# Antibody mutations at a glutaredoxin interface

The target is glutaredoxin from a Gammaproteobacteria bacterium: MEKHQLYYFSGCPYCIIVRLTLWWLGLKMPLRDILSHPENNAELIAGGGKSQVPCLRIEDDKGEVRWMYESIEIIQYLKSELS

The starting antibody Fv, with heavy and light chains each numbered sequentially: VH: EVQLVESGGGLIQPGGSLRLSCVVSGFTVDDHLMSWIRQAPGKGLEWVSVILGDGLILYADSVKGRFTISRDSSQNTLYLQMNSLRAEDTAVYYCARHYNLRAAWGQGTLVTVSS VL: DIQMTQSPSPLSASVGDRVTITCQASQDIYNYLNWYQQKPGKAPKLLIHDASNLQAGVPSRFSGSGSGTDFTFTISSLQPEDIATYYCQQDYGAHWTFGGGTKVEIK

Computed backbone of the complex, before any changes:
Amino acid sequence: MEKHQLYYFSGCPYCIIVRLTLWWLGLKMPLRDILSHPENNAELIAGGGKSQVPCLRIEDDKGEVRWMYESIEIIQYLKSELS
Amino acid sequence: EVQLVESGGGLIQPGGSLRLSCVVSGFTVDDHLMSWIRQAPGKGLEWVSVILGDGLILYADSVKGRFTISRDSSQNTLYLQMNSLRAEDTAVYYCARHYNLRAAWGQGTLVTVSS
Amino acid sequence: DIQMTQSPSPLSASVGDRVTITCQASQDIYNYLNWYQQKPGKAPKLLIHDASNLQAGVPSRFSGSGSGTDFTFTISSLQPEDIATYYCQQDYGAHWTFGGGTKVEIK
Repeated sequence: MEKHQLYYFSGCPYCIIVRLTLWWLGLKMPLRDILSHPENNAELIAGGGKSQVPCLRIEDDKGEVRWMYESIEIIQYLKSELS
Repeated sequence: EVQLVESGGGLIQPGGSLRLSCVVSGFTVDDHLMSWIRQAPGKGLEWVSVILGDGLILYADSVKGRFTISRDSSQNTLYLQMNSLRAEDTAVYYCARHYNLRAAWGQGTLVTVSS
Repeated sequence: DIQMTQSPSPLSASVGDRVTITCQASQDIYNYLNWYQQKPGKAPKLLIHDASNLQAGVPSRFSGSGSGTDFTFTISSLQPEDIATYYCQQDYGAHWTFGGGTKVEIK
């Protein structure tokens, strides 16, 4: 079972769209605010390569982590893989 | 069975206030995406506000600063506090629940803003 | 806000006719477009989500297609109970917006 976390900040328009999609689908996952918690931004840069949100962190069963940027790709992933 | 029942509509003068209620059953009001949508007489649908289970709230620009969406889980009720009402707020107000790509709507309550 | 332009409005057709309603978005909304049916005196009912996916219990004579900015809703054989106003609605943006509606009448 893959583990998912959404990197975001409050007021980010594209992050809001992803959060609306999560609730529309009935999906729950940890939300990682990068402005109020700078350690989350550091993790995002270190793992994903840039301080850009929304970003979905996907960890597979083997501990391999994929960082998915772009709200449209995240929304498509949520609707196809997790719903 | 999922049910949503709106109430609190009525006739009010411009500048007045009303609070609408939406009592829900068959689910818990804070577990789902809840919204208010309105329809002016003889007109189309207009989204008003949404509240997520985690507390994120959005408003249409036409109502921002005047309307407040809220909920009370102990009463299983969604609310819309409407202040500084204007004639253009005259509409049937619906509450809706959005879950698992499905939508359930109440029957609506009429708000008329007229002198 | 994303503008949704719906046509025709209104529409008259006979029982058994193929009815087509179009909806155009002011920007790319991919396939994040819903169709609602509203019968007189009733609340709207969601028929189709994500442009083409029928809700459970919706008759197969209803269908939707399109992506990007141009979308089509079709009733393959109009029935008397299909008298209603039909709305498209986008949920791609943070502010949901509806088309102006198409009132379908029986001639």

All structures and effects here are computed rather than measured, with each effect judged by comparing predicted interfaces.

## Around target Trp24 and Lys79

The first variant pairs heavy p.Leu101Val with light p.Asp50Pro. Leu101, in CDR-H3, rests against target Trp24 and Leu25 and shares a backbone hydrogen bond with Trp24. Asp50, in CDR-L2, forms a salt bridge with target Lys79. The variant is predicted to bind far worse, with no reliable pose. Valine has less reach and proline constrains the backbone, so either could be responsible.

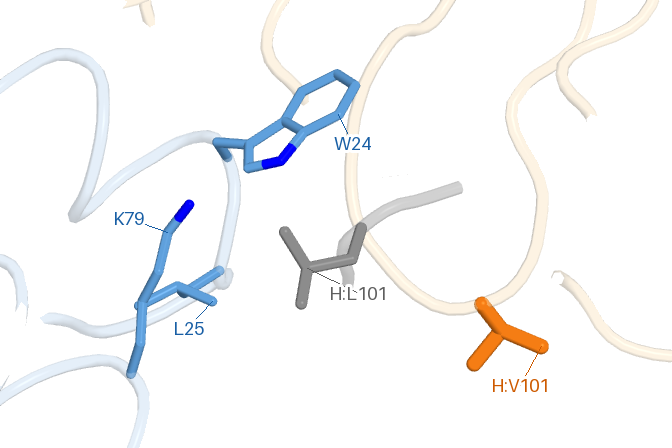
Heavy p.Leu101Val overlaid on the baseline pose near target Trp24, Leu25 and Lys79, with the old side chain gray, the new one orange and the target blue. Here and below, any dashes link polar atoms that lie close in one sampled model; the text goes by what most predictions agree on, which may be fewer bonds.

Light p.Asp50Trp, alone, replaces the same partner of target Lys79. It is predicted to boost binding and becomes the baseline. The indole lies against target Trp24, Leu25 and Lys79, while light Asn31 gains a hydrogen bond to Lys79 and light Asp91 one to Trp24. Broader nonpolar contact, helped by these bonds, apparently outweighs the lost salt bridge.

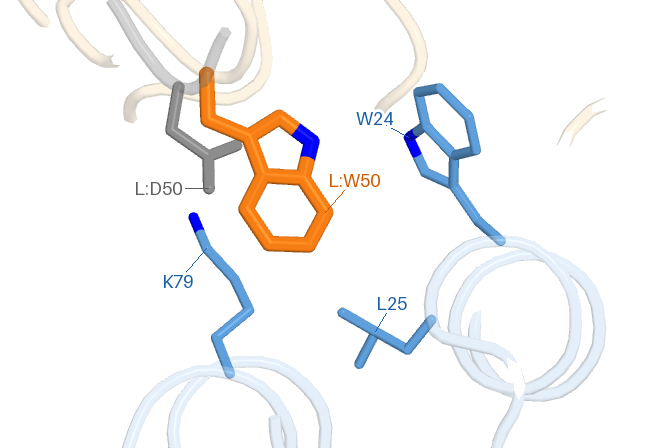
Light p.Asp50Trp with target Trp24, Leu25 and Lys79.

Heavy p.Leu33Met/p.Asn100Gln alters a CDR-H1 contact with target Trp23 and a CDR-H3 residue whose backbone bonds to target Trp24. The pair is computed to be favorable and is carried forward. Met33 reaches both tryptophans, and Gln100 keeps the backbone bond. Flexible methionine may fit the rings more closely, though neither mutation is tested alone.

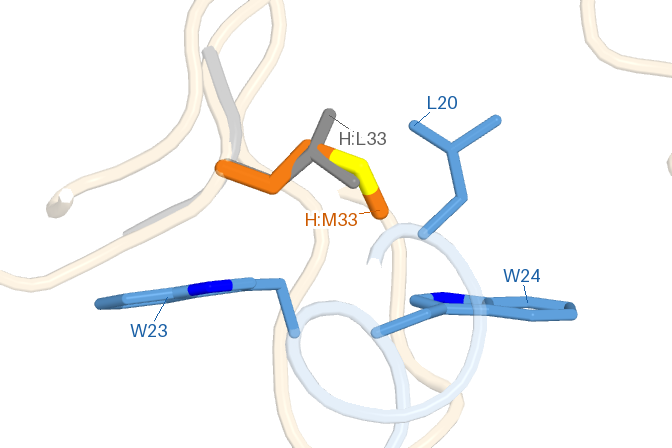
Heavy p.Leu33Met with target Leu20, Trp23 and Trp24.

## The heavy-chain loops

In heavy p.Asp31Ser/p.Leu52Tyr, Asp31 only grazes target Trp23, whereas Leu52, in CDR-H2, nestles against target Arg19, Leu20 and Trp23. This variant is predicted to bind much worse and has no dependable pose. A rigid ring may crowd the leucine's space against the helix, although losing Asp31 could also matter.

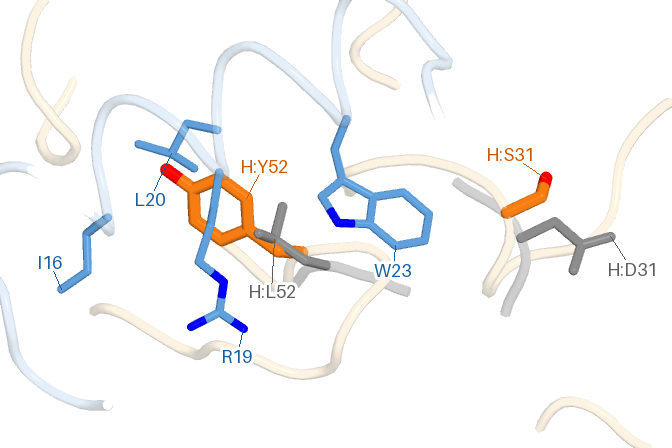
Heavy p.Asp31Ser/p.Leu52Tyr overlaid on the baseline pose near target Arg19, Leu20 and Trp23.

Heavy p.Asp31Ile/p.Leu52Phe revisits those positions, together with light p.Tyr30Ser, which removes a ring lying on target Ile72. The combination is computed to be strongly unfavorable, and its placement is uncertain. Crowding at heavy 52 is again plausible, as is lost cover over Ile72.

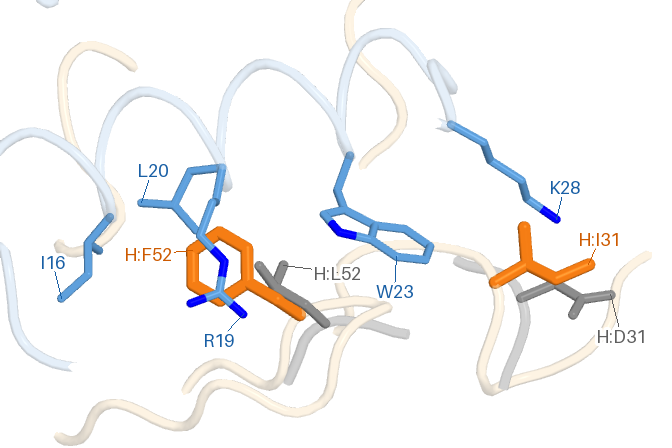
Heavy p.Asp31Ile/p.Leu52Phe overlaid on the baseline pose near target Arg19, Leu20 and Trp23.

Heavy p.His98Gly deletes a CDR-H3 side chain that leans on target Trp24. It is predicted to diminish binding sharply, leaving no credible pose. Glycine probably both opens a gap beside the indole and loosens the loop.

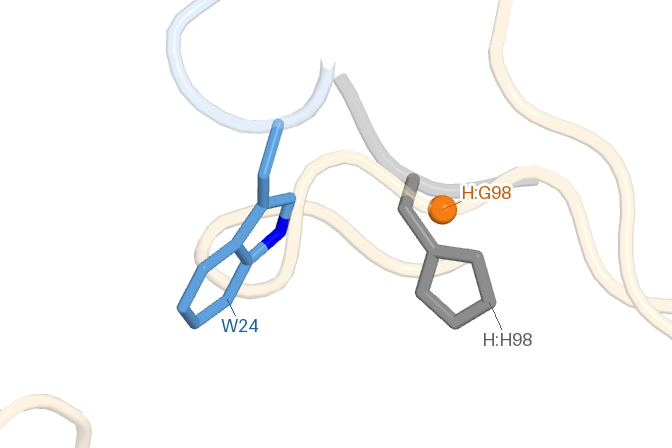
Heavy p.His98Gly overlaid on the baseline pose beside target Trp24.

Next door, heavy p.Tyr99His changes the ring covering target Gly26, in the loop after the helix. The variant is predicted to bind worse. His99 only skims target residues 24 to 26. Heavy Gln100 now contacts Trp24 and Leu25 and bonds to the Leu25 backbone, but heavy Leu101 loses its packing and backbone bond. The larger tyrosine ring may help hold CDR-H3 in register.

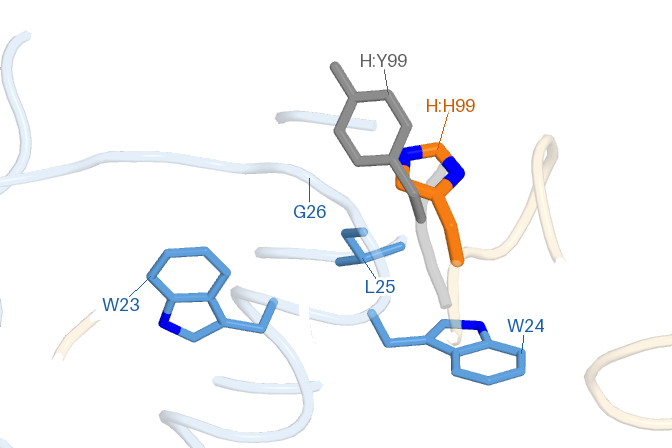
Heavy p.Tyr99His with target Trp23, Trp24, Leu25 and Gly26.

## The light-chain loops and neighboring CDR-H3

Light p.Gly93Asp adds a side chain in CDR-L3, where glycine brushes target Ile17 and Leu20. The mutation is computed to be unfavorable. Asp93 keeps only a faint contact with Ile17, and a charge beside this nonpolar patch may be costly in these surroundings.

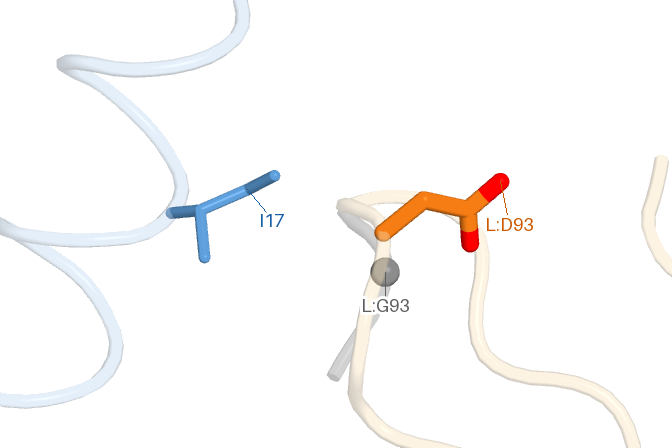
Light p.Gly93Asp beside target Ile17.

Heavy p.Tyr99Leu with light p.Tyr30Phe changes the tyrosines on target Gly26 and Ile72, respectively. Predicted binding is far worse, and no pose is trustworthy. Leucine lacks a flat face to lay over glycine, which fits a need for tyrosine at heavy 99, but the lost light-chain hydroxyl may contribute.

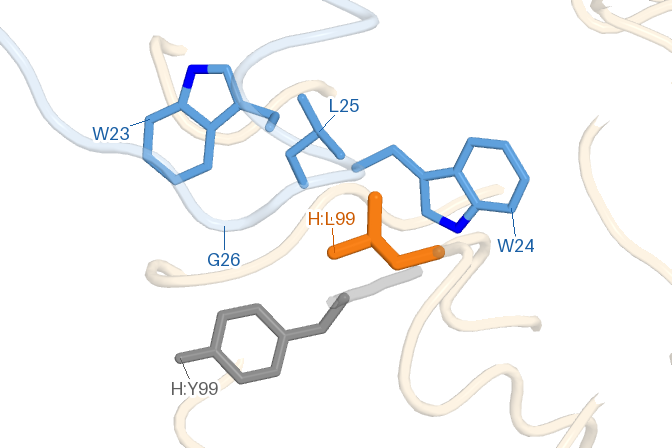
Heavy p.Tyr99Leu overlaid on the baseline pose near target Trp24, Leu25 and Gly26.

Heavy p.Arg102Met joins light p.Asn34His/p.Trp50Asp. Arg102 and Asn34 sit at the fringe of target Trp24, while Trp50 contacts target Leu25 and Lys79. The set is predicted to diminish binding greatly, with no reliable pose. Restoring aspartate presumably surrenders the earlier gain, though the other mutations may deepen the loss.

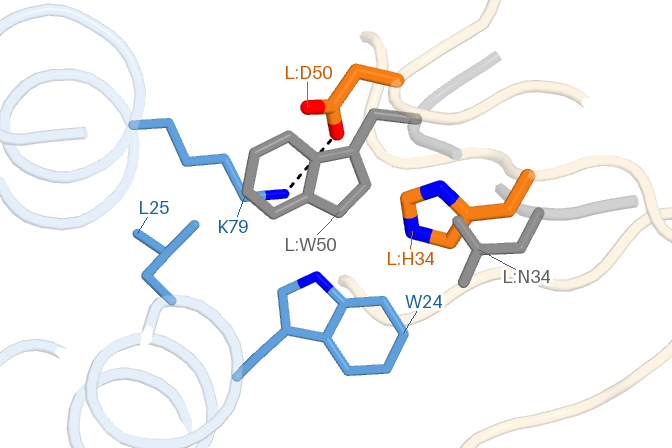
Light p.Asn34His/p.Trp50Asp with target Trp24, Leu25 and Lys79.

Light p.Ala94Ser adds a hydroxyl to a CDR-L3 residue in glancing contact with target Ile16, Ile17 and Leu20. Predicted binding is essentially unchanged, and the baseline stays. Serine makes the same marginal contacts, suggesting room for a small polar group at this edge.

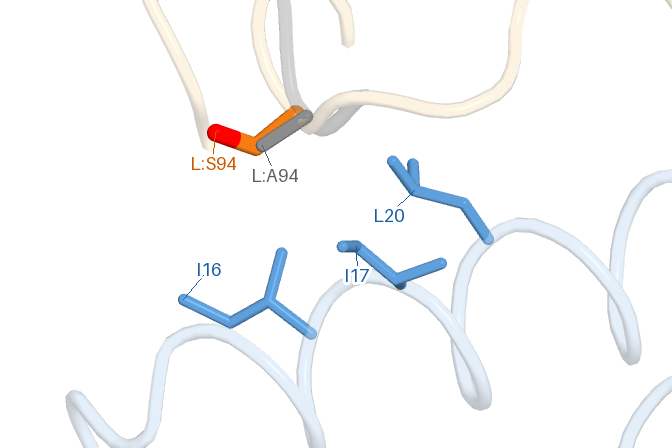
Light p.Ala94Ser with target Ile16, Ile17 and Leu20.

## CDR-H2 and the wider helical face

Heavy p.Leu52Phe/p.Leu101Gly comes with light p.Trp50Asp. Leu52 meets target Arg19, Leu20 and Trp23, Leu101 meets Trp24 and Leu25, and Trp50 meets Leu25 and Lys79. The variant is computed to be highly unfavorable and cannot be placed with confidence. It strips nonpolar bulk from around Leu25 while enlarging heavy 52, and these effects cannot be separated.

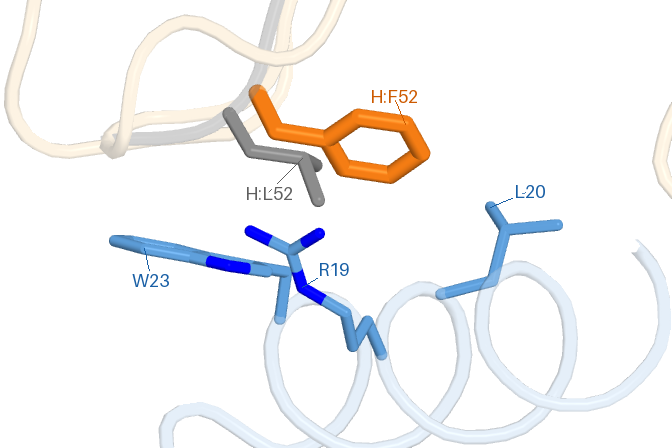
Heavy p.Leu52Phe with target Arg19, Leu20 and Trp23.

Heavy p.Leu56Tyr/p.Tyr99Phe is combined with light p.Tyr32Ala. Leu56 lies on target Ile16 and Arg19, Tyr99 on Gly26, and Tyr32 on Ile75 and Lys79. Binding is predicted to be much worse, again without a convincing pose. Alanine would leave the target's C-terminal helix less covered, although either heavy mutation may share the blame.

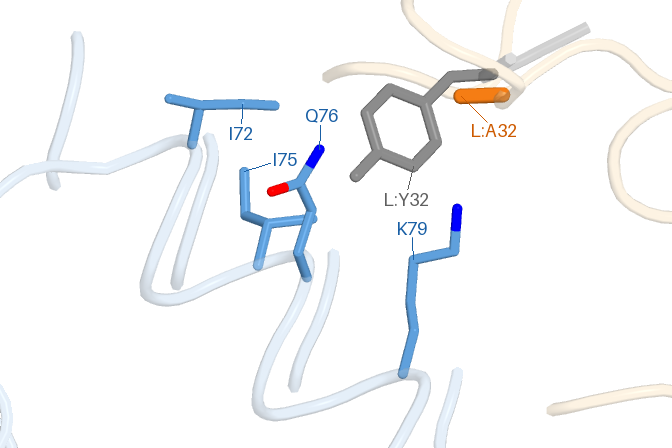
Light p.Tyr32Ala overlaid on the baseline pose near target Ile72, Ile75 and Lys79.

Heavy p.Leu52Trp/p.Asp54Ser/p.Leu56Met rebuilds CDR-H2. The leucines together cover target Ile16, Arg19, Leu20 and Trp23, and Asp54 forms a salt bridge with Arg19. These mutations are predicted to diminish binding severely, and no dependable pose emerges. A bulky indole and a lost charge pair are both plausible causes.

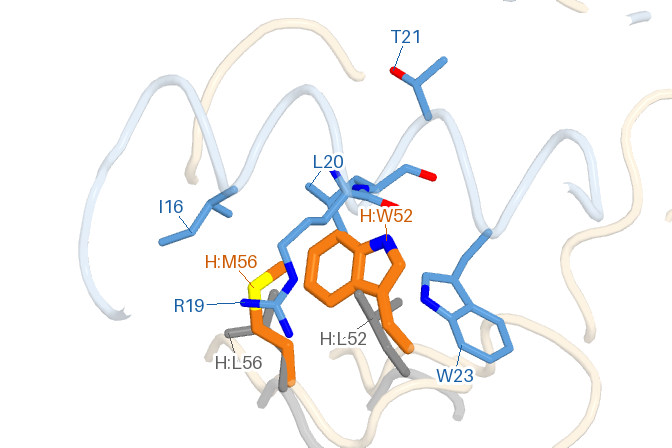
Heavy p.Leu52Trp/p.Leu56Met overlaid on the baseline pose near target Ile16, Arg19, Leu20 and Trp23.

## The flanks of target Trp23 and Trp24

Light p.Tyr32Phe/p.Asp91His/p.Gly93Asp alters residues that touch target Ile75 and Lys79, contact Trp24, and brush Ile17 and Leu20, respectively. The variant is predicted to bind better and becomes the baseline. Phe32 settles on target Ile72 and Ile75, His91 lies against Trp24, and Asp93 still grazes Ile17. Light Tyr92 gains Ile72, and heavy Met33 picks up Leu20 as heavy Leu58 releases it.

Phenylalanine plausibly suits the isoleucines, and histidine offers the indole a ring in place of a negative charge. Since p.Gly93Asp alone is computed to be unfavorable, it may be a passenger or may behave differently beside its new neighbors.

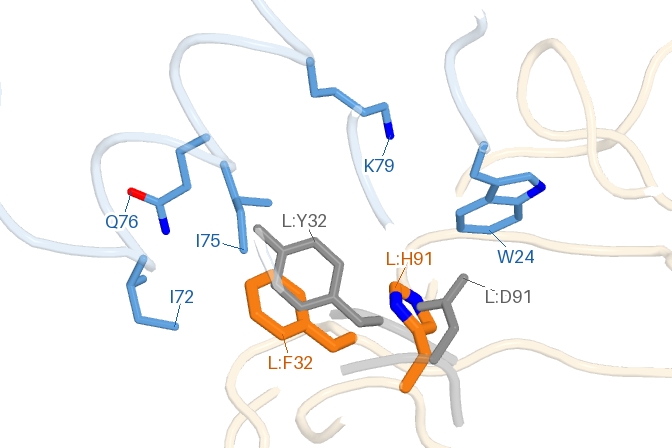
Light p.Tyr32Phe/p.Asp91His with target Trp24, Ile72, Ile75 and Lys79.

Heavy p.Leu101Asn with light p.Asn34Ser changes the leucine on target Trp24 and Leu25 and a marginal neighbor of Trp24. The pair is computed to be roughly neutral and is not kept. Asn101 loses the packing but retains the backbone bond, Ser34 stays marginal, and light Trp50 gains target Thr21. In this setting, the backbone bond may matter more than the leucine side chain.

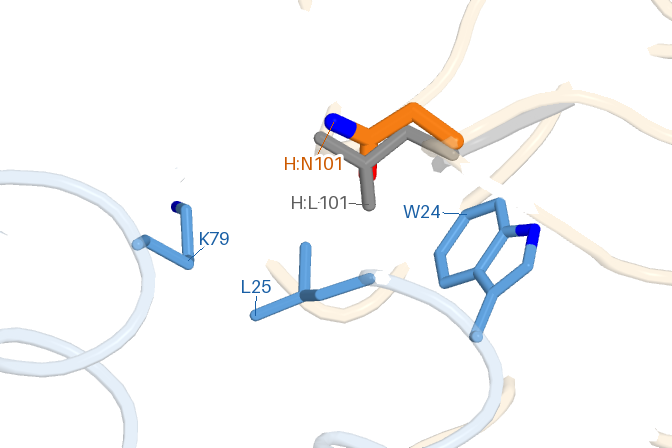
Heavy p.Leu101Asn with target Trp24, Leu25 and Lys79.

Heavy p.Asp54Met replaces the residue that pairs with target Arg19 and abuts Trp23. Alone, it is predicted to bind far worse, with no credible pose. Methionine cannot balance the arginine's charge, which points to the salt bridge as an anchor.

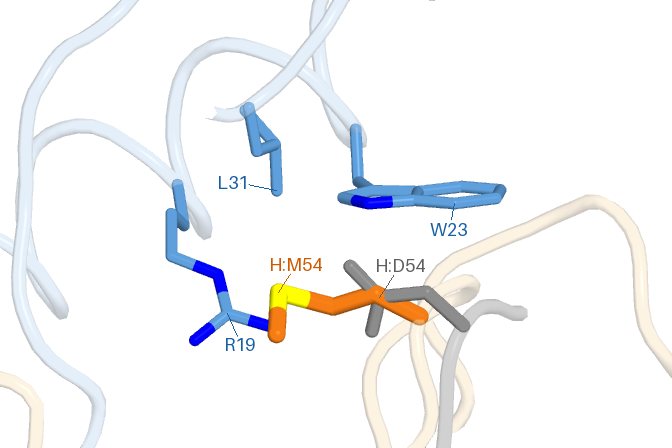
Heavy p.Asp54Met overlaid on the baseline pose near target Arg19 and Trp23.

Heavy p.Leu52Val with light p.Trp50Gln shrinks the residue spanning target Arg19, Leu20 and Trp23 and the one now resting on Lys79. The pair is computed to be strongly unfavorable. Val52 reaches only Trp23, although heavy Leu56 picks up Leu20. Gln50 keeps Lys79, but light His49 loses Trp24. Thinner packing on both flanks is the likely cause.

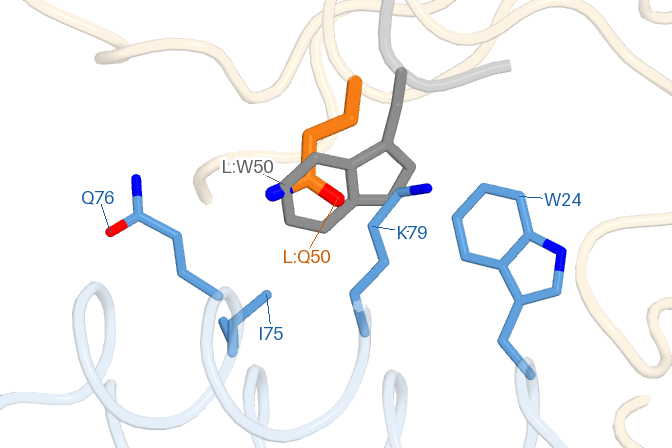
Light p.Trp50Gln with target Trp24, Ile75 and Lys79.

## What this target wants from a binder

The best design carries heavy p.Leu33Met/p.Asn100Gln and light p.Tyr32Phe/p.Asp50Trp/p.Asp91His/p.Gly93Asp. It has a confidently modelled interface and is predicted to bind far better than the start.

Its sequence is: VH: EVQLVESGGGLIQPGGSLRLSCVVSGFTVDDHMMSWIRQAPGKGLEWVSVILGDGLILYADSVKGRFTISRDSSQNTLYLQMNSLRAEDTAVYYCARHYQLRAAWGQGTLVTVSS VL: DIQMTQSPSPLSASVGDRVTITCQASQDIYNFLNWYQQKPGKAPKLLIHWASNLQAGVPSRFSGSGSGTDFTFTISSLQPEDIATYYCQQHYDAHWTFGGGTKVEIK

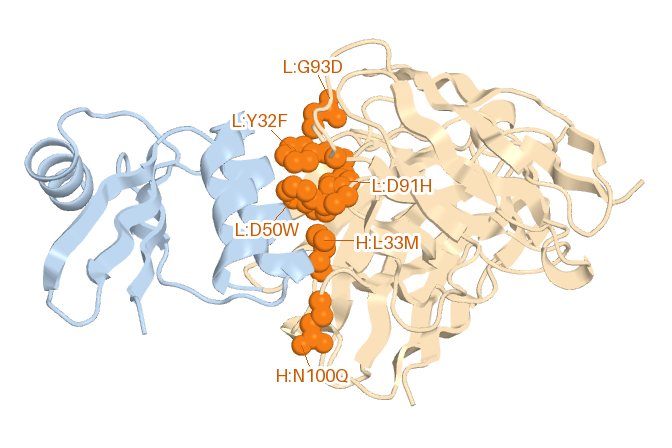
The final complex, with the target pale blue, the binder pale orange and side chains that differ from the start as orange spheres.

The predictions favor enclosing target Trp24. Heavy Met33, His98 and Leu101 and light His49 and His91 pack around it, while heavy residues 100 to 102 hold it through backbone hydrogen bonds. Beside it, tyrosine at heavy 99 is the preferred cover for target Gly26.

Along the same helix, they favor aspartate at heavy 54 opposite target Arg19, with leucines at heavy 52, 56 and 58 over target Ile16, Arg19, Leu20 and Trp23. Every replacement of Leu52, larger or smaller, accompanies a large predicted loss, though none is tested alone. On the C-terminal helix, aromatic residues are favored: light Tyr30, Phe32 and Tyr92 over target Ile72 and Ile75, and light Trp50 against Lys79.

The computed results argue against removing the heavy Asp54 charge, emptying heavy 98, shrinking heavy 99 or adding light Asp93 by itself. Charge pairing has to be judged site by site: it appears essential at target Arg19, whereas at Lys79 a broad aromatic surface is predicted to serve better.